User: The target is the UPF0235 protein FV233_02995 from Alphaproteobacteria, possibly just one domain of it: MRLTVRLTPRGGRDAVDGWIRDADGAPCLKVRVAAPPVDGAANTALERLIAGSLRIAAGAVQIVAGHQGRMKRLEITGVDDEALAKVFGVPG

The starting antibody Fv is: VH: QVKLVESGGGVVQPGRSLRLSCEASGFTISDSYMHWVRQAPGKGLEWVAVINGKYGYSYYADSVKGRFTISRDNSKNTVFMQMDSLRAEDTAVYYCHREGYHDPGGMDYWGQGTLVTVSS VL: DIQMTQSPSTLSASVGDRVTITCRASQFIYDDLAWYQQKPGKAPKLLIYKASRLASGVPSRFSGSGSETHFTLTISSLQPDDVATYYCQEYDSETVTFGQGTKVEIK

Predicted structure:
Amino acid sequence: MRLTVRLTPRGGRDAVDGWIRDADGAPCLKVRVAAPPVDGAANTALERLIAGSLRIAAGAVQIVAGHQGRMKRLEITGVDDEALAKVFGVPG
Amino acid sequence: QVKLVESGGGVVQPGRSLRLSCEASGFTISDSYMHWVRQAPGKGLEWVAVINGKYGYSYYADSVKGRFTISRDNSKNTVFMQMDSLRAEDTAVYYCHREGYHDPGGMDYWGQGTLVTVSS
Amino acid sequence: DIQMTQSPSTLSASVGDRVTITCRASQFIYDDLAWYQQKPGKAPKLLIYKASRLASGVPSRFSGSGSETHFTLTISSLQPDDVATYYCQEYDSETVTFGQGTKVEIK
Repeated sequence: MRLTVRLTPRGGRDAVDGWIRDADGAPCLKVRVAAPPVDGAANTALERLIAGSLRIAAGAVQIVAGHQGRMKRLEITGVDDEALAKVFGVPG
Repeated sequence: QVKLVESGGGVVQPGRSLRLSCEASGFTISDSYMHWVRQAPGKGLEWVAVINGKYGYSYYADSVKGRFTISRDNSKNTVFMQMDSLRAEDTAVYYCHREGYHDPGGMDYWGQGTLVTVSS
Repeated sequence: DIQMTQSPSTLSASVGDRVTITCRASQFIYDDLAWYQQKPGKAPKLLIYKASRLASGVPSRFSGSGSETHFTLTISSLQPDDVATYYCQEYDSETVTFGQGTKVEIK
């Protein structure tokens, strides 16, 4: 399945903050990582945070778009909308 | 009890240097983003710089880039700012600030400030 | 750089009045907006974060609203203790920008 996340700049501790809407009104999950935005460290930390939250393997979460920006599109293998909603809630 | 204590302010001539210190107690700066925010007399707040306590990377306002350097010593729980090539427009009270807006409950901390005056 | 524009610059109101201060961002900043209160001679104090969340220990007469580019701070019933300068601040980038401030006075 596909998930859009926004990575909060200078996020402090790794955390999922909940749902927000982007400029087009589409839902995205707001997330924070402590790792610096250097050499893909923030991207790796993001993948691990989402995988850990869903209790799946880190390799099951991949950034497929937005590697250089704060808006990231993730591909998540082996998870459906119900499983995602159970962990992160539903968009408002 | 959380406390931030700035020191190192004073009166200096343009082109000179100062080093500010901010000693923290009641929390660990290695878990925080630490800022310097300044306020010229009678003026508003101006953000200056931030450092990540754990990893040490930093960002600066354009007005100070290349002249000011933020740093930290986690073993002393202290943040520093080296201010080189000081100008009259750098005259301000300099606050040490631990951001709260990423923490539950918005746990925000400021020091009392230290005055830097740059005049001939 | 993101620019933050507050209005009004100065506001005079009576005790008990509802006070509204606005802040406009030059670009979309989602809910990454904080409000600070600064009393004369004191360091600033965080009031609101994530546009609408009350910081710990802040009286419930303070509230924040808005998203995207247009934000408001509201004091439902102005008290003498609320005489201060109020600043909005964005944190939607690696850097930080404060608004120019709004001074609130009692008539």

How does it sit?

Expert: All structures and outcomes here are computed predictions, not measurements. Numbering is sequential along each chain; H: and L: mark the antibody's heavy and light chains, and unprefixed residues are the target's.

Both chains surround the loop bearing Arg10. H:Tyr55 and H:Tyr57 lie against the Ala34–Pro36 loop, L:Phe28 against Asp22 and Ala23, and L:Tyr30 against Arg6 and Ile20. Acidic side chains pair with Arg6, Arg10, Arg13, Lys30 and Arg70.

User: What does the first round, L:D31G, do?

Expert: Predicted affinity is about unchanged. Glycine gives up the CDR-L1 salt bridge to Lys30, perhaps cheaply because L:Asp32 also pairs with that lysine. The start remains the working design.

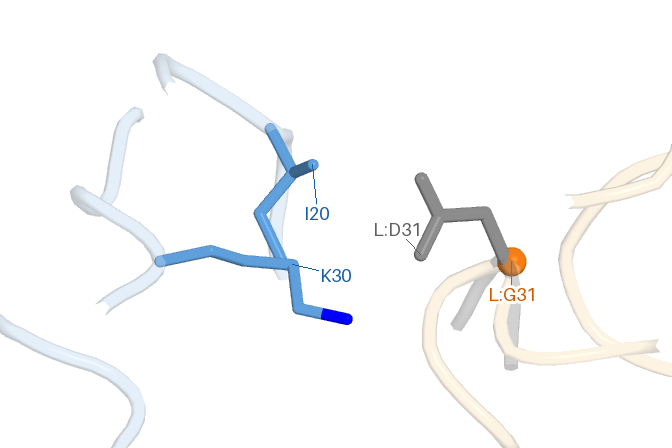
L:D31G near Ile20 and Lys30, with the old side chain gray, the new orange and target residues blue. In every panel, a dashed line is a polar contact in that particular model; the text goes by what most predictions agree on, which may be fewer bonds.

User: And L:V96Y?

Expert: The modelled interface deteriorates sharply, so the replacement is dropped. L:Val96 in CDR-L3 only grazes Arg10, and the variant has no reliable pose. A large ring may crowd the arginine.

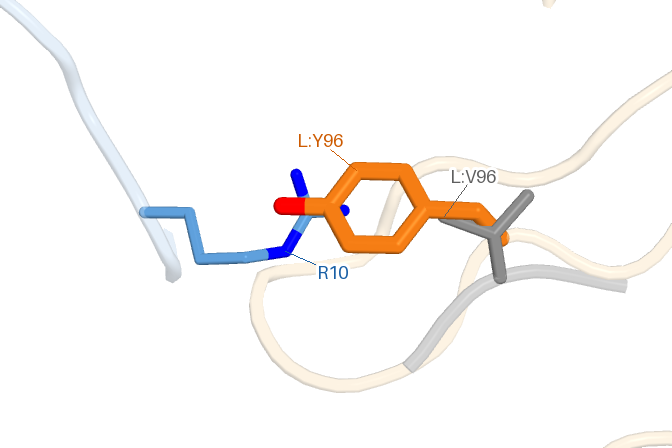
L:V96Y near Arg10, overlaid on the earlier pose.

User: What about H:Y59E/L:Y30F?

Expert: The pair is predicted to be tolerated, but is not kept. H:Glu59 loses the tyrosine's packing on Arg10, while L:Phe30 still covers Arg6 and Ile20 and adds Arg21 and Asp22. The hydroxyl of L:Tyr30 looks dispensable, though the two effects could offset each other.

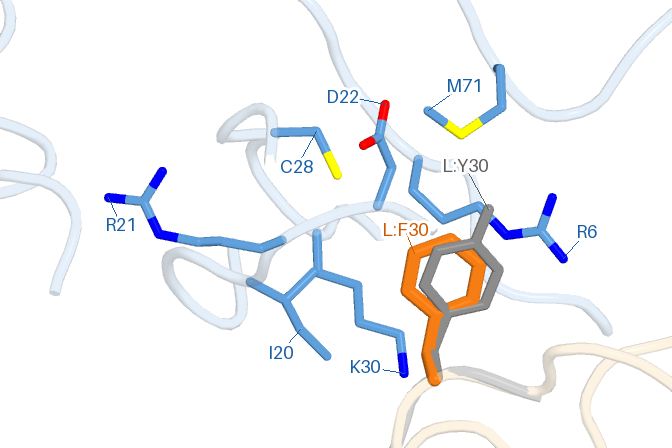
L:Y30F beside Arg6, Ile20, Arg21 and Asp22.

User: L:E94D?

Expert: The modelled interaction holds steady, and the working design stays. The shorter CDR-L3 acid preserves both the salt bridge to Arg70 and the backbone hydrogen bond to Arg10.

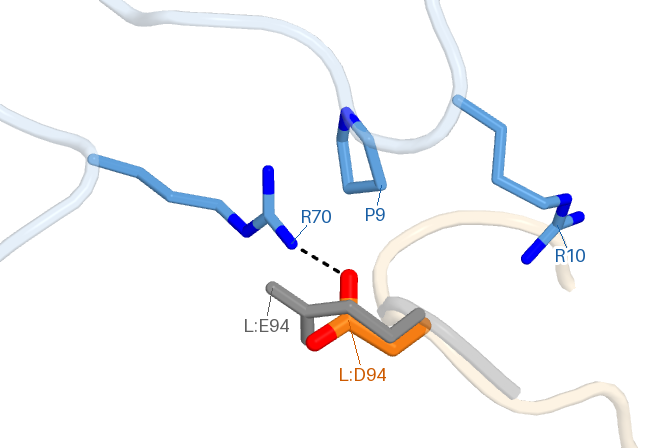
L:E94D with Pro9, Arg10 and Arg70.

User: How does H:Y55I fare?

Expert: It is predicted to destabilize the complex severely and is discarded. The CDR-H2 tyrosine spans Ala34, Ala35 and Pro36, whereas isoleucine yields no dependable pose. A flat ring probably covers these small residues better than a branched chain.

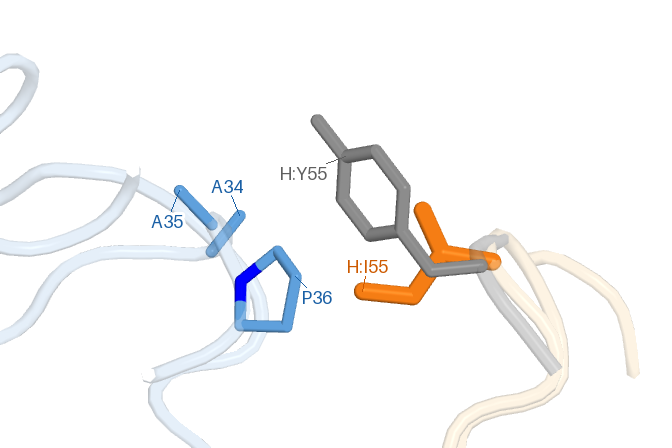
H:Y55I against Ala34, Ala35 and Pro36.

User: And L:E94Q?

Expert: Predicted affinity is lower, so glutamate stays. Glutamine cannot form the Arg70 salt bridge, and the pose becomes uncertain. Since aspartate is tolerated, charge seems to matter more than length here.

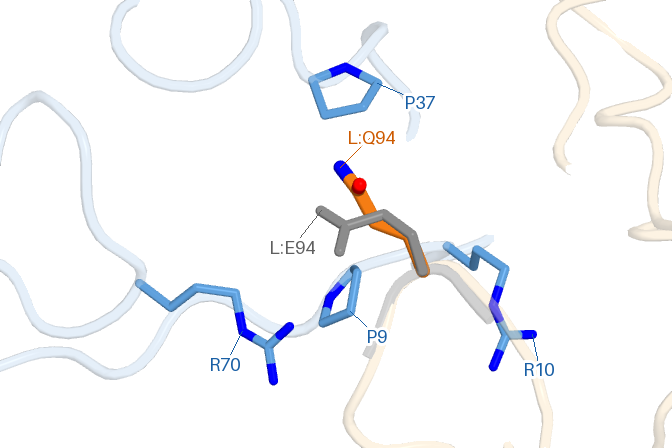
L:E94Q near Arg10 and Arg70.

User: What happens with H:Y33V?

Expert: The modelled interface improves, making this the working design. In CDR-H1, valine keeps the tyrosine's contact with Arg10 but leaves Gly12. H:Val50 and H:Tyr57 now reach Arg10, and H:Asn52 hydrogen-bonds to the Gly11 backbone, suggesting that less bulk lets the loop settle against CDR-H2. H:His102 loses its hold on Arg10 and Gly11, and the L:Glu94 bridge to Arg70 goes too, so that particular pairing is not essential.

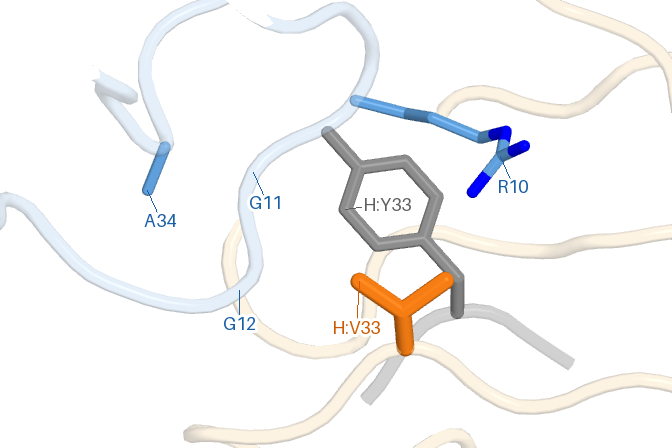
H:Y33V beside Arg10, Gly11 and Gly12.

User: H:V33W/H:E99W/H:H102M?

Expert: These are predicted to be highly damaging and are not kept. They replace the valine touching Arg10, the CDR-H3 acid paired with it and the histidine lying on Arg32, and no credible pose results. Two tryptophans may overfill the space, but no single replacement can be blamed.

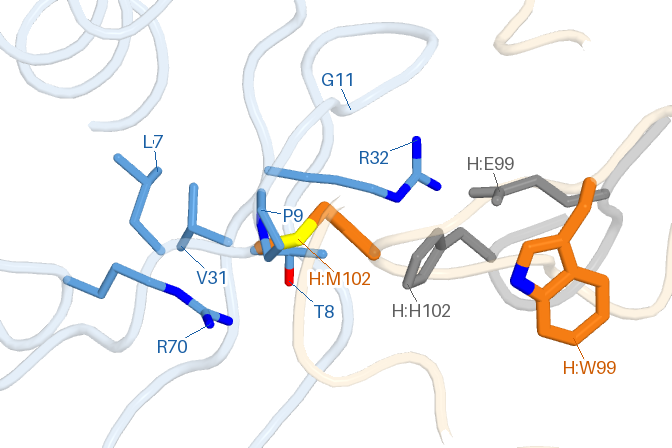
H:H102M and H:E99W near Thr8, Pro9, Gly11 and Arg32, overlaid on the earlier pose.

User: What about H:S32G/L:D31G/L:R53N?

Expert: Predicted affinity is higher, and all three enter the working design. H:Ser32 and L:Arg53 have no lasting target contact, nor do their replacements. L:Gly31 trades the Lys30 bridge for a faint touch on Ile20, which L:Tyr30 loses. These contacts do not explain the gain, and L:D31G alone is neutral on the starting design.

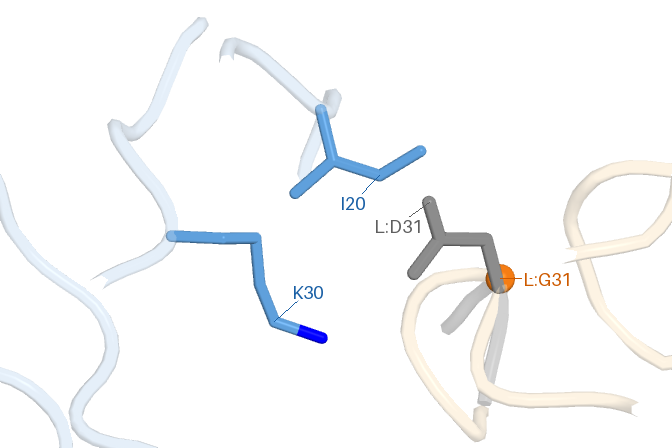
L:D31G near Ile20 and Lys30.

User: And H:M107E?

Expert: The modelled interface is essentially unaffected, and methionine stays. Neither side chain at this CDR-H3 position engages the target, so the new charge has no partner there.

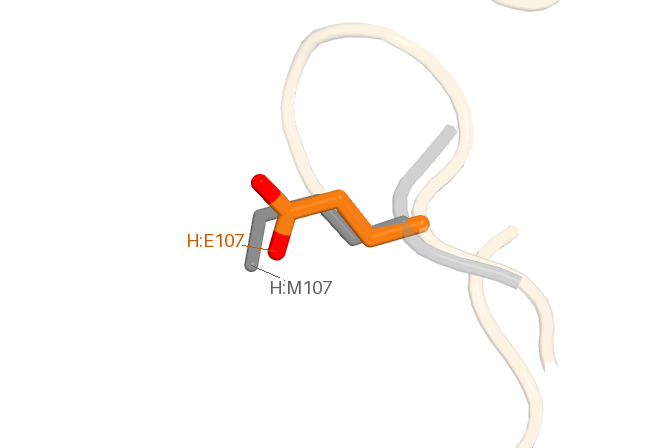
H:M107E, with no target residue close enough to draw.

User: How does H:V50A/H:Y57V do?

Expert: The pair is predicted to stabilize the complex and is carried forward. Both CDR-H2 side chains shrink: H:Ala50 only brushes Arg10, and H:Val57 keeps Pro36 while giving up Arg10 and a hydrogen bond to the Ala34 backbone. Arg10 also loses H:Val33, H:Glu99 and H:Tyr101, but gains a hydrogen bond to the L:Tyr91 backbone, while H:Lys54 meets Ala34. The extra room may let Arg10 sit better against CDR-L3.

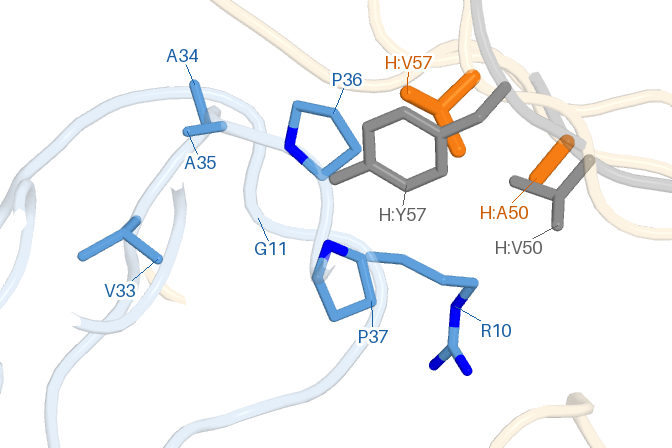
H:Y57V and H:V50A near Arg10, Ala34 and Pro36.

User: L:S93L?

Expert: The modelled interaction gets weaker, so serine stays. Leucine retains this position's backbone hydrogen bond to Arg10, but the one from L:Tyr91 disappears. Its bulk may disturb how CDR-L3 cradles the arginine.

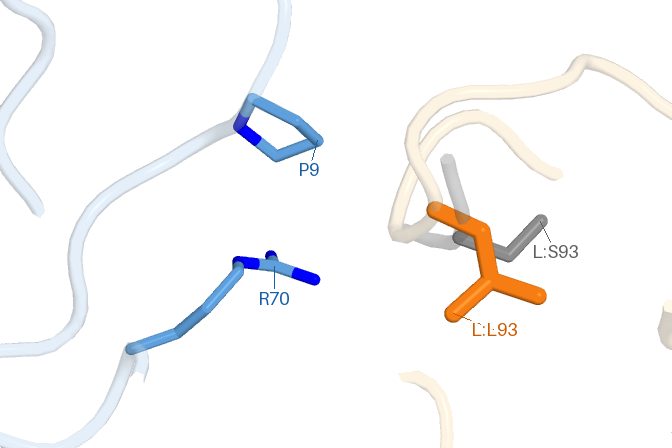
L:S93L near Pro9 and Arg70.

User: What does L:Y30I do?

Expert: Predicted affinity is much lower, and the replacement is dropped. Isoleucine touches Arg6, Ile20 and Asp22 just as tyrosine does; elsewhere L:Asp92 loses a salt bridge to Arg70 and H:Asp103 gains one to Arg32. That hardly explains so large a fall, but the earlier tolerance of phenylalanine suggests this patch prefers an aromatic face.

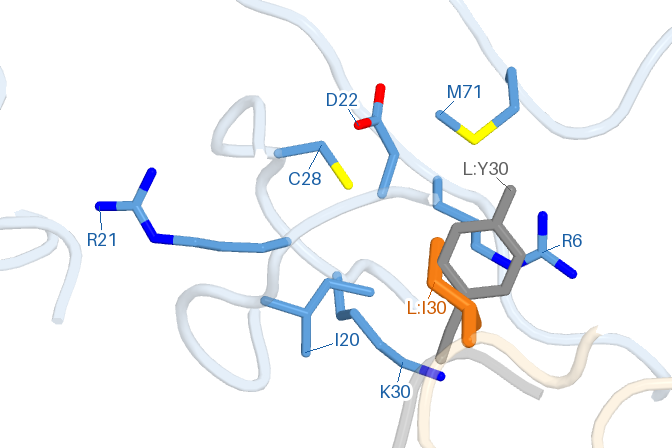
L:Y30I beside Arg6, Ile20 and Asp22.

User: And L:F28Y?

Expert: It is predicted to be tolerated, leaving the working design as it is. The CDR-L1 ring still rests on Asp22 and Ala23, and tyrosine adds hydrogen bonds to the Arg21 and Asp22 backbone. L:Lys50 loses its bond to the Asp17 backbone, which may cancel any benefit.

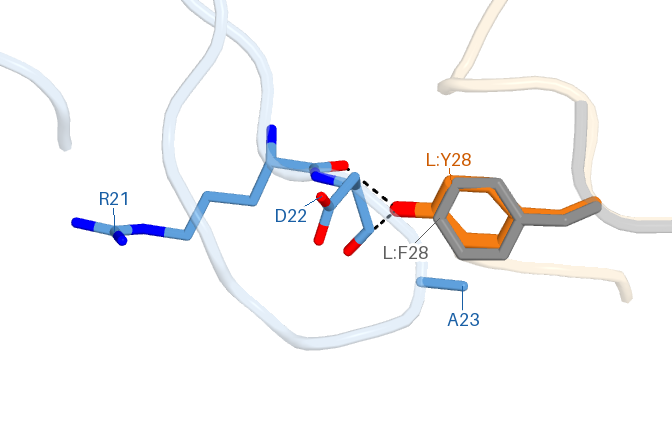
L:F28Y with Arg21, Asp22 and Ala23.

User: H:Y59D/L:Y30K?

Expert: The modelled interface deteriorates drastically, and neither is kept. The rings on Arg10 and on Arg6, Ile20 and Asp22 both go, leaving no trustworthy pose. Lysine beside Arg6 is the likelier cause, since an acid at the heavy-chain position is tolerated alongside L:Phe30, but this round cannot separate them.

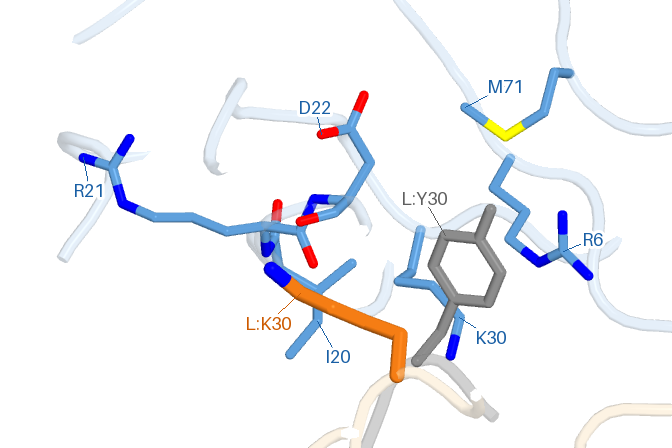
L:Y30K near Arg6, Ile20 and Asp22, overlaid on the earlier pose.

User: What about H:A50V/H:V57Y/H:S58A?

Expert: The modelled interaction gets weaker, so the working design stands. H:Val50 again packs on Arg10, H:Tyr57 lies along Ala34–Pro36, and H:Val33, H:Glu99 and H:Tyr101 regain Arg10. H:Lys54 loses Ala34, and L:Lys50 loses Asp17. This fits a preference for the smaller CDR-H2 pair, although H:S58A, which makes no steady contact, could contribute.

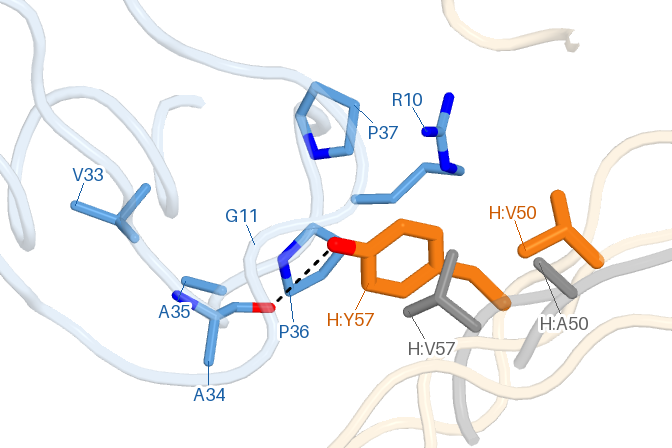
H:V57Y and H:A50V near Arg10, Ala34 and Pro36.

User: And H:Y55I/H:D103E?

Expert: They are predicted to destabilize the complex and are not adopted. H:Glu103 keeps the aspartate's bridge to Arg13, though H:Arg98 now lies near that like charge. H:Ile55 holds Ala35 and Pro36 but loses Ala34, while H:Lys54 and H:Val57 also leave that loop. Given its earlier result alone, isoleucine is the likelier cause.

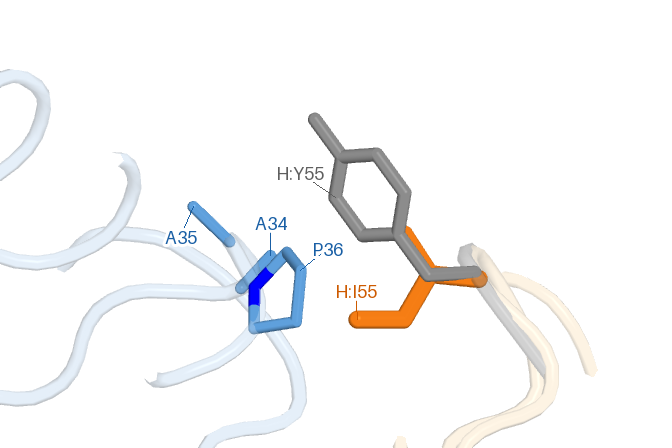
H:Y55I against Ala34, Ala35 and Pro36.

User: Which design is best overall?

Expert: The one from round eleven, carrying H:S32G/H:Y33V/H:V50A/H:Y57V/L:D31G/L:R53N. Its predicted affinity is far higher than the start's, and its interface is modelled with confidence.

Its sequences are: VH: QVKLVESGGGVVQPGRSLRLSCEASGFTISDGVMHWVRQAPGKGLEWVAAINGKYGVSYYADSVKGRFTISRDNSKNTVFMQMDSLRAEDTAVYYCHREGYHDPGGMDYWGQGTLVTVSS VL: DIQMTQSPSTLSASVGDRVTITCRASQFIYGDLAWYQQKPGKAPKLLIYKASNLASGVPSRFSGSGSETHFTLTISSLQPDDVATYYCQEYDSETVTFGQGTKVEIK

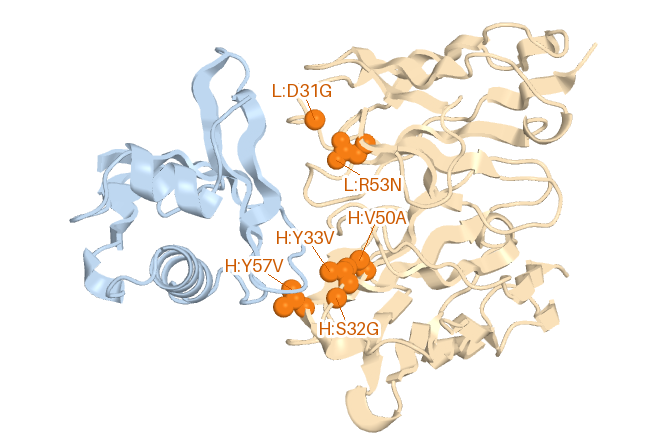
The final complex, with the target pale blue, the binder pale orange and side chains that differ from the start as orange spheres.

User: So what does this target want from a binder?

Expert: The predictions favor room around Arg10, which hydrogen-bonds to the backbone of L:Tyr91, L:Ser93, L:Glu94 and L:Thr95 and rests on H:Tyr59. Nearby, they favor the modest side chains of H:Val33, L:Ser93, L:Val96 and, as a pair, H:Ala50 and H:Val57.

On the flanks they favor aromatic rings: H:Tyr55 over Ala34–Pro36, L:Tyr30 over Arg6, Ile20 and Asp22, and phenylalanine or tyrosine at L:28. An acid is preferred to an amide at L:94. In the final model, L:Asp32 pairs with Lys30, L:Asp92 with Arg6 and Arg70, and H:Asp103 with Arg13, while H:Asn52 bonds to the Gly11 and Ala34 backbone and H:His102 covers Thr8 and Arg32.

They argue against adding bulk around Arg10, exchanging H:Tyr55 or L:Tyr30 for a nonaromatic residue, and assuming that every extra salt bridge or hydrogen bond helps.